The starting design is a 63-residue minibinder with three helices, and it rests mainly on its second and third. Its target is a NarL/FixJ family DNA-binding response regulator from Flavobacteriaceae.

Target sequence: MKKLTKLLIVDDHPMVVRGYEITLEQIQQHYPLDVYSSNDCDDVLLKMNELKDDFFELVLLDINLPGTESKSINDGEDLGMYLRRKFPQTKIIIQTGLNDMQYITNIFNSIKPEGFLIKSDIDEDVLITAVGRVLNNKTYYSERVNNLLSPTNFEDIYIDSYNRKILYHLSLGSKMKDLPNHIPLSLPTIERRKKELKKLLGVPEGGNVELLKMARTKGFI

Starting design: PTEFARRREEWFEILVTSDDEEEIDRVVARLRAIRAEAARGSEAGARLDKEVMDLLFEVLRQR

Predicted starting complex, target first:
């Protein structure tokens, strides 16, 4: 008896889930899929644990997924990194909205997804093509994602999700003492990370102004 | 005119604006039924199926 390929759709908007489900029904003849969905991080973790000796071969992950009350997963990026670490057989296609374009390189480096799509560019053919390619051990990235990932656009610098949040909130004018209200880290930890950011961005003796100028120059904000 | 043609704008409005998952699911269920009735190899059925899918992705781009 043929074993169905398990695919999980992760998006907190029910219409996105339904649209993807309907689209994937069209390819059942080529990819006999068993399609599941989750609206939040807690349900993803529950479904992953319920599989026991099986796994989802593919997860379609909305990176903009809000965090969970679970203290181990604080947003969709954290969930993607968790999935990569705990379920290495599981392939990941990320979808991102316009608000995350400036961080695409860092999200890509933290998760290393097999697919990376801009939500506003997804149509029926794009979704079908992306799923088909990834299930055949290939990659699929939207043209805008490919253009942003060009080797000529970035130095080889990795900045994790918390450090990107630090840069983001500082760029909005937040004071250091207020950053723990937005980032689930202690102030001493945030201060240590800021010092590391200054070293990574080549301004170890600079203040916040110099840090933010370099972060903008290199495309991290 | 077909049921889809008569109700397209109503269904579009619901799918774009509603936060009620049951209301969304009722519209989606009707659209699935229309596709199932249309499927079986006719050019008119294929055209209707494409129009339904075009509506769904137009909604997804709005949300």
């Amino acid at each position: 008896m043929k074993k169905l390929t398990k695919l999980l759709i992760v998006d907190d908007h029910p219409m996105v889930v339904r649209g993807y489900e309907i689209t994937l029904e069209q390819i059942q003849q080529h990819y006999p899929l068993d399609v599941y969905s989750s609206n939040d991080c807690d349900d993803v973790l529950l479904k992953m644990n319920e599989l026991k000796d099986d796994f989802f071969e593919l997860v379609l992950l909305d990176i903009n997924l809000p965090g969970t009350e679970s203290k181990s997963i604080n947003d969709g990026e954290d969930l993607g990194m968790y999935l990569r670490r705990k379920f290495p057989q599981t392939k990941i296609i990320i979808q991102t909205g316009l608000n995350d374009m400036q961080y695409i390189t860092n999200i890509f480096n933290s998760i290393k997804p097999e697919g990376f799509l801009i939500k506003s560019d997804i149509d029926e053919d794009v979704l079908i093509t992306a799923v088909g390619r990834v299930l055949n051990n290939k990659t699929y990235y939207s043209e805008r994602v490919n253009n942003l990932l060009s080797p000529t656009n970035f130095e080889d610098i990795y900045i994790d999700s918390y450090n990107r949040k630090i840069l983001y909130h500082l760029s909005l004018g937040s004071k250091m003492k207020d950053l723990p209200n937005h980032i689930p880290l202690s102030l001493p930890t945030i201060e240590r990370r800021k010092k590391e950011l200054k070293k990574l961005l080549g301004v170890p003796e600079g203040g916040n102004v110099e840090l933010l100028k370099m972060a903008r120059t290199k495309g991290f904000i | 005119p077909t049921e889809f043609a008569r109700r397209r704008e109503e269904w579009f409005e619901i799918l774009v604006t509603s936060d009620d998952e049951e209301e969304i699911d009722r519209v989606v269920a009707r659209l699935r039924a229309i596709r199932a009735e249309a499927a079986r190899g006719s050019e008119a059925g294929a055209r209707l199926d494409k129009e339904v899918m075009d509506l769904l992705f137009e909604v997804l781009r709005q949300r």

On binder helix 2, E21 and D25 form salt bridges with target R18, and R32 forms one with target E25. Helix 3 lays M53, L56, F57, V59 and L60 across a surface that includes target M15, V16, Y20, I22 and I122. All structures and outcomes here are computed predictions, untested by experiment.

## Mutant 1

Problem: With the starting design as the reference, what does R32→Y + M53→L do?

Solution: Predicted binding is greatly reduced. Both original residues lie against target I22, with R32 also pairing with target E25 and M53 reaching target T23 and E124. The mutant cannot be placed reliably, and the two effects cannot be separated here.

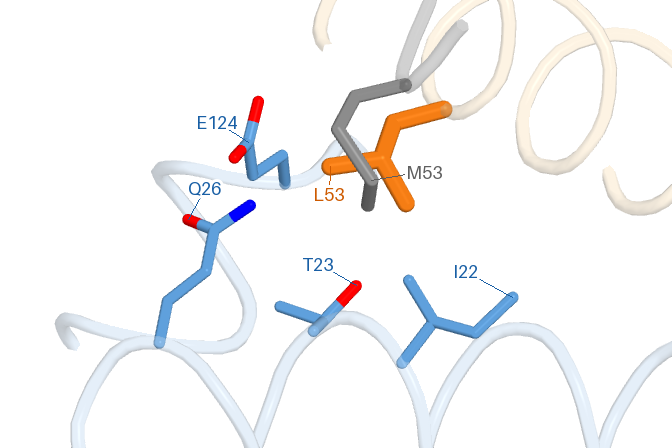
M53→L beside target I22, T23, Q26 and E124, with the old side chain gray, the new one orange and target residues blue. Dashes in these pictures mark polar contacts in a single prediction; some don't hold up in repeat predictions, and the text doesn't count them.

## Mutant 2

Problem: How does R35→W + F57→N, on helices 2 and 3, fare?

Solution: The calculation strongly disfavors it and finds no dependable binding mode. Binder R35 only grazes the target, whereas F57 covers target T23, I122, D123 and E124. Trading that ring for a small amide is the likelier cause, though the bulky tryptophan may contribute.

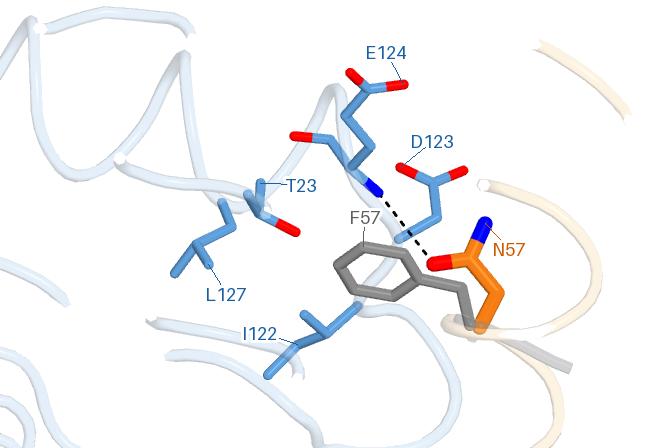
F57→N with target T23, I122, D123 and E124.

## Mutant 3

Problem: What follows from shortening two side chains with R35→V + L60→A?

Solution: A much weaker binder is expected, and its placement is uncertain. Alanine probably cannot fill the space that L60 occupies against target M15, V16 and Y20, although the substitution at the peripheral R35 may share the blame.

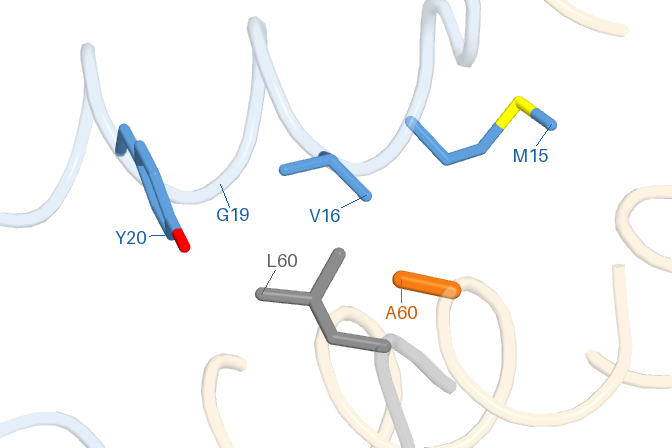
L60→A with target M15, V16, G19 and Y20.

## Mutant 4

Problem: What is the effect of R61→H, near the end of helix 3?

Solution: Predicted binding is essentially unchanged, so the reference stays. Arginine skims target S120, I122 and D123, while histidine rests on S120 and hydrogen-bonds to the I122 backbone. Binder I24 gains target M15 and binder F57 loses target T23, so gains and losses may cancel.

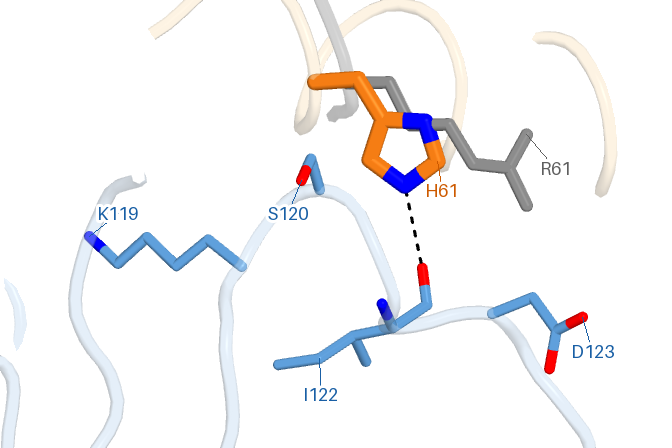
R61→H with target K119, S120, I122 and D123.

## Mutant 5

Problem: What happens when D25→K reverses a charge on helix 2?

Solution: Predicted binding is sharply reduced. The aspartate forms a salt bridge with target R18, and lysine would bring like charges together instead. That plausibly explains why no convincing complex emerges.

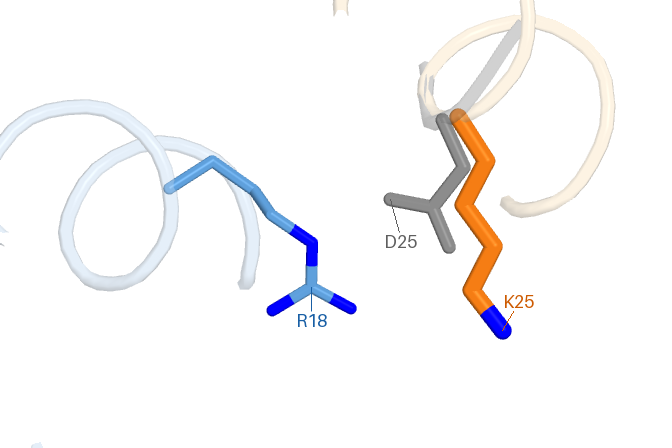
D25→K near target R18, with the mutant overlaid on the reference pose.

## Mutant 6

Problem: How does F57→L, an exchange of hydrophobic residues, compare?

Solution: It is heavily disfavored by the calculation, leaving the binder's position unresolved. Phenylalanine spans target T23 and I122 through E124. Hydrophobicity alone seems insufficient here, and the ring's reach and flat face probably matter.

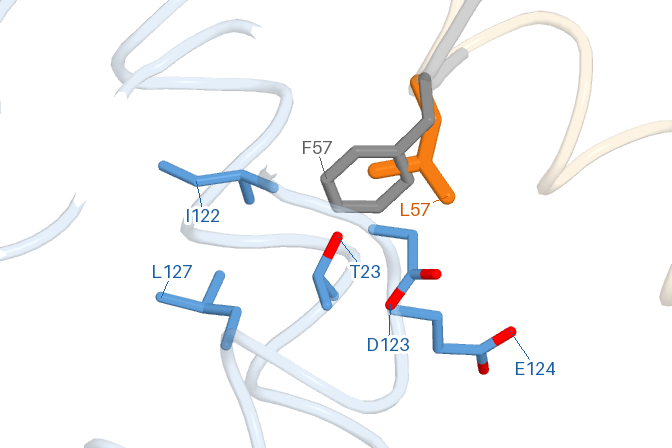
F57→L among target T23, I122, D123 and E124.

## Mutant 7

Problem: What does R32→Y do by itself?

Solution: This mutant is expected to be a far weaker binder and has no trustworthy pose. Tyrosine might replace arginine's packing against target I22, but it cannot form the salt bridge to target E25. This substitution alone could account for mutant 1.

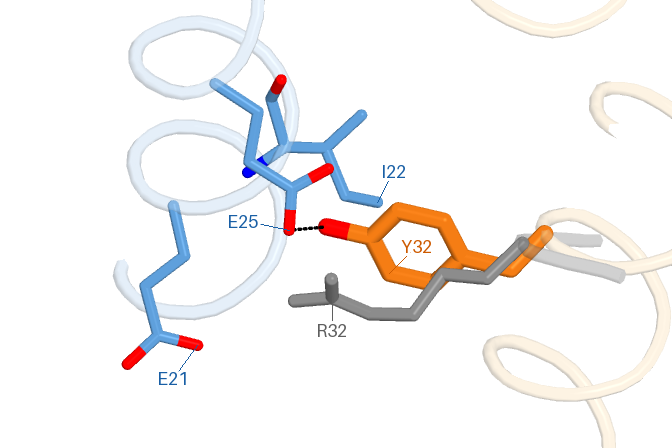
R32→Y with target E21, I22 and E25.

## Mutant 8

Problem: What comes of introducing small polar residues with R32→T + M53→S?

Solution: Predicted binding is greatly reduced, with no reliable arrangement of the chains. Both long side chains cover target I22 in the reference. Their replacements probably expose it and leave target E25 unpaired, but neither substitution is tested alone.

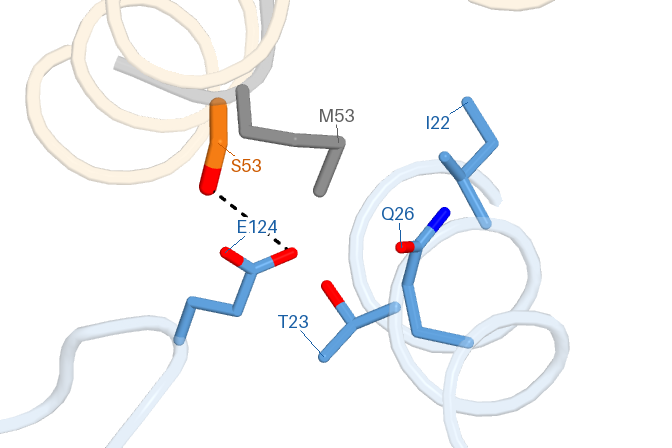
M53→S with target I22, T23, Q26 and E124.

## Mutant 9

Problem: How does the design respond to D25→P?

Solution: The calculation strongly disfavors it and cannot dock it with confidence. Proline may distort helix 2, and like lysine it removes the acid facing target R18. Both results at this position fit a need for that salt bridge.

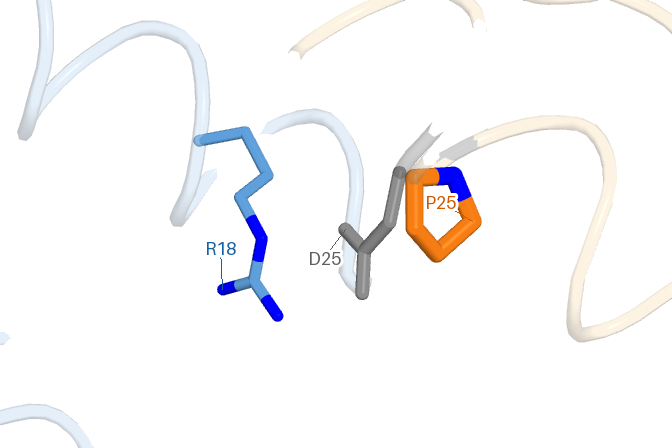
D25→P near target R18, with the mutant superimposed on the reference pose.

## Mutant 10

Problem: Where does M53→V, on helix 3, leave the design?

Solution: It is expected to be a much weaker binder, and no clear pose results. Flexible methionine reaches target I22, T23 and E124. Valine is also hydrophobic, but is probably too short to cover the same ground.

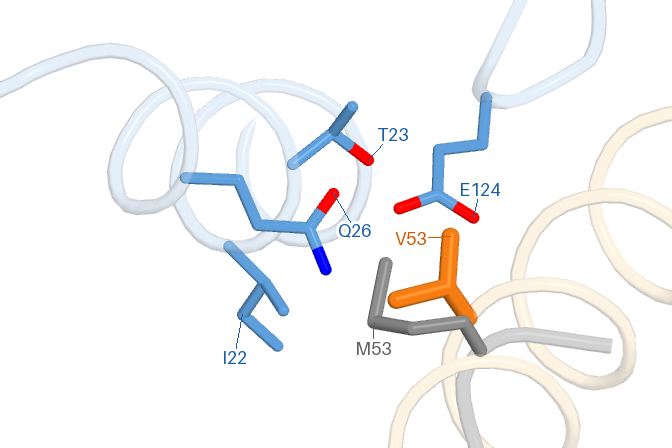
M53→V beside target I22, T23, Q26 and E124.

## Mutant 11

Problem: What does R63→L do at the binder's C terminus?

Solution: Predicted binding is improved, and this mutant becomes the reference. Arginine meets only target M15, whereas leucine lies against H13, M15 and V16. A compact hydrophobic side chain appears to suit this largely nonpolar patch, even though binder V59 loses its contact with M15.

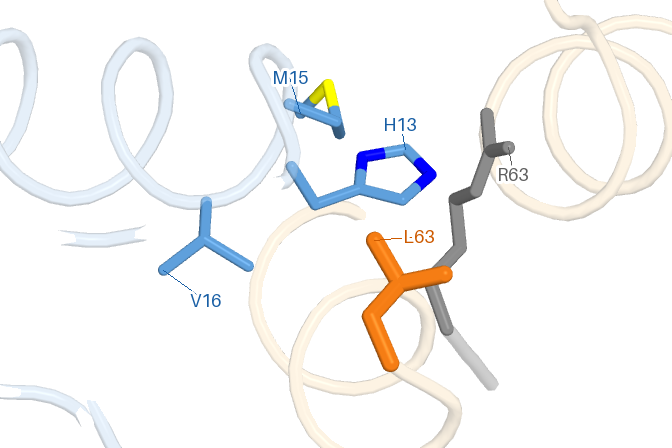
R63→L with target H13, M15 and V16.

## Mutant 12

Problem: How does D25→E + R61→A compare with the new reference?

Solution: It is disfavored by the calculation. Glutamate keeps the salt bridge to target R18 and adds packing there, but binder E21 loses target P14. In this reference, R61 rests on target S120 and hydrogen-bonds to the target I122 backbone, while alanine merely brushes S120. Either substitution could be responsible.

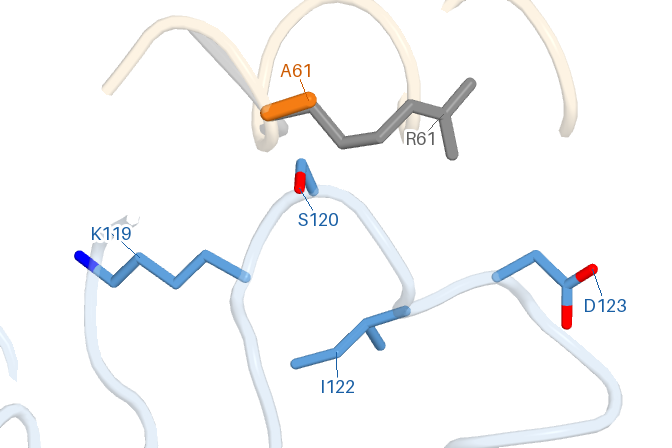
R61→A with target K119, S120, I122 and D123.

## Mutant 13

Problem: What happens when L63→G removes the terminal side chain?

Solution: Predicted binding is reduced. Glycine makes a backbone hydrogen bond to target H13 but gives up leucine's packing. Binder V59 regains target M15, while binder L60 loses target M15 and G19, and binder E21 loses target P14. The hydrogen bond apparently cannot make up for the lost nonpolar contact.

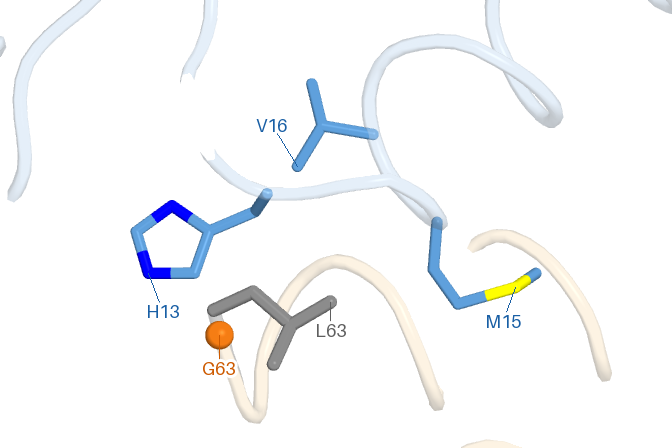
L63→G beside target H13, M15 and V16.

## Mutant 14

Problem: What results from S42→G + L60→I, in a loop and helix 3 respectively?

Solution: The pair is strongly favored by the calculation, and both substitutions enter the reference. Position 42 has no lasting target contact before or after. Isoleucine keeps leucine's contacts with target V16, G19 and Y20 but leaves M15, which binder V59 picks up. A better fit of the branched side chain is plausible, though an indirect effect of the glycine cannot be excluded.

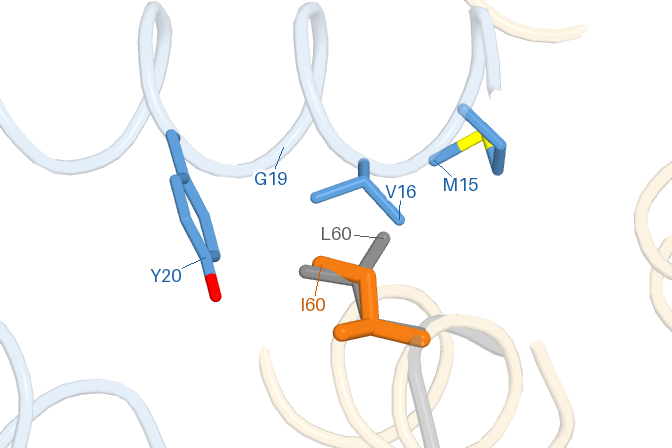
L60→I with target M15, V16, G19 and Y20.

## Mutant 15

Problem: How does the larger side chain of V59→Y fare on helix 3?

Solution: Predicted binding is greatly reduced. Tyrosine touches target M15 as valine does, but binder I60 loses target G19 and binder L63 loses target V16. Binder R35 gains packing against target I22 and Q26 and a salt bridge to target E124. The ring may shift the binder away from the hydrophobic patch, at a cost these gains do not repay.

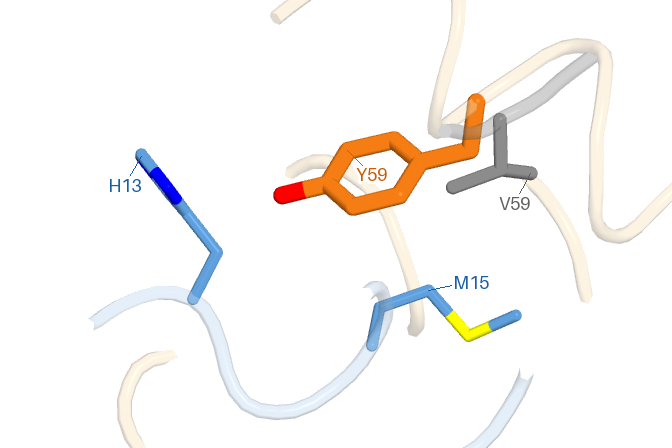
V59→Y with target H13 and M15.

## Mutant 16

Problem: What is the effect of moving a side-chain branch with L56→I?

Solution: A stronger binder is expected, and it becomes the reference. Leucine touches target M15 and I22 from helix 3, while isoleucine keeps only M15. Binder M53 also loses target T23, so the contacts do not explain the gain.

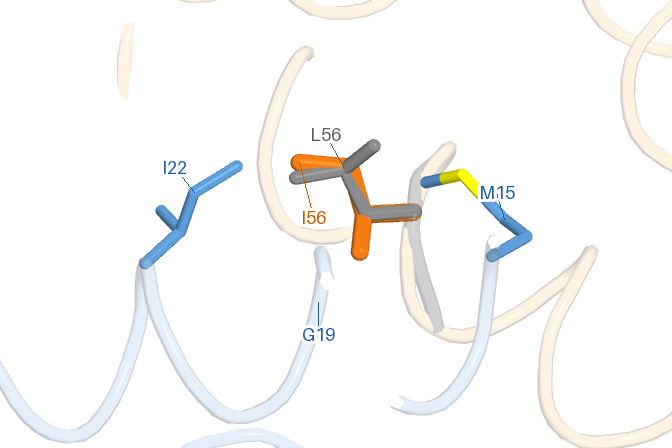
L56→I with target M15, G19 and I22.

## Mutant 17

Problem: What does F57→K + R61→Q do on helix 3?

Solution: Predicted binding is reduced, and the reference stands. Lysine retains target D123 but loses T23, I122 and E124. Glutamine still rests on target S120 and hydrogen-bonds to its backbone rather than that of I122, while binder I56 gains target I22. Loss of the ring is a likely cause, given mutant 6, but it is not isolated here.

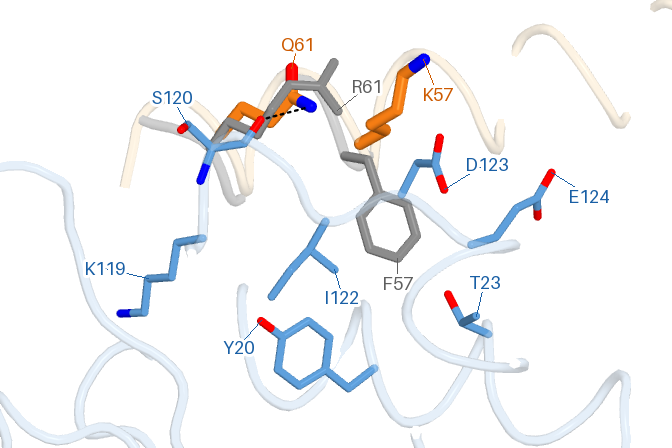
F57→K + R61→Q with target T23, S120, I122, D123 and E124.

## What the predictions favor

The best design is mutant 16, which carries S42→G + L56→I + L60→I + R63→L and is expected to be a far stronger binder than the start.

Final design: PTEFARRREEWFEILVTSDDEEEIDRVVARLRAIRAEAARGGEAGARLDKEVMDLIFEVIRQL

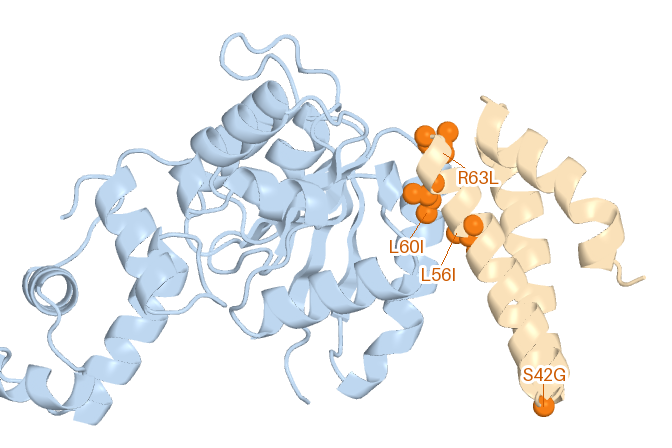
The final complex, with the target pale blue, the binder pale orange and side chains that differ from the start as orange spheres.

On binder helix 2, the predictions favor complementary charges: an acid at 25 facing target R18, and arginine at 32 lying across target I22 to reach E25. On helix 3, they favor a long methionine at 53 and a phenylalanine at 57 that spans target T23 and I122 through E124. Position 61 accepts arginine or histidine.

Around target M15, V16, G19 and Y20, they favor medium-sized aliphatic side chains: isoleucine at 56, valine at 59, leucine at 63 and isoleucine at 60, the last tested only alongside glycine at 42.

The calculations argue against lysine or proline at 25, tyrosine at 32 or 59, a short side chain at 53, glycine at 63 and removal of the ring at 57.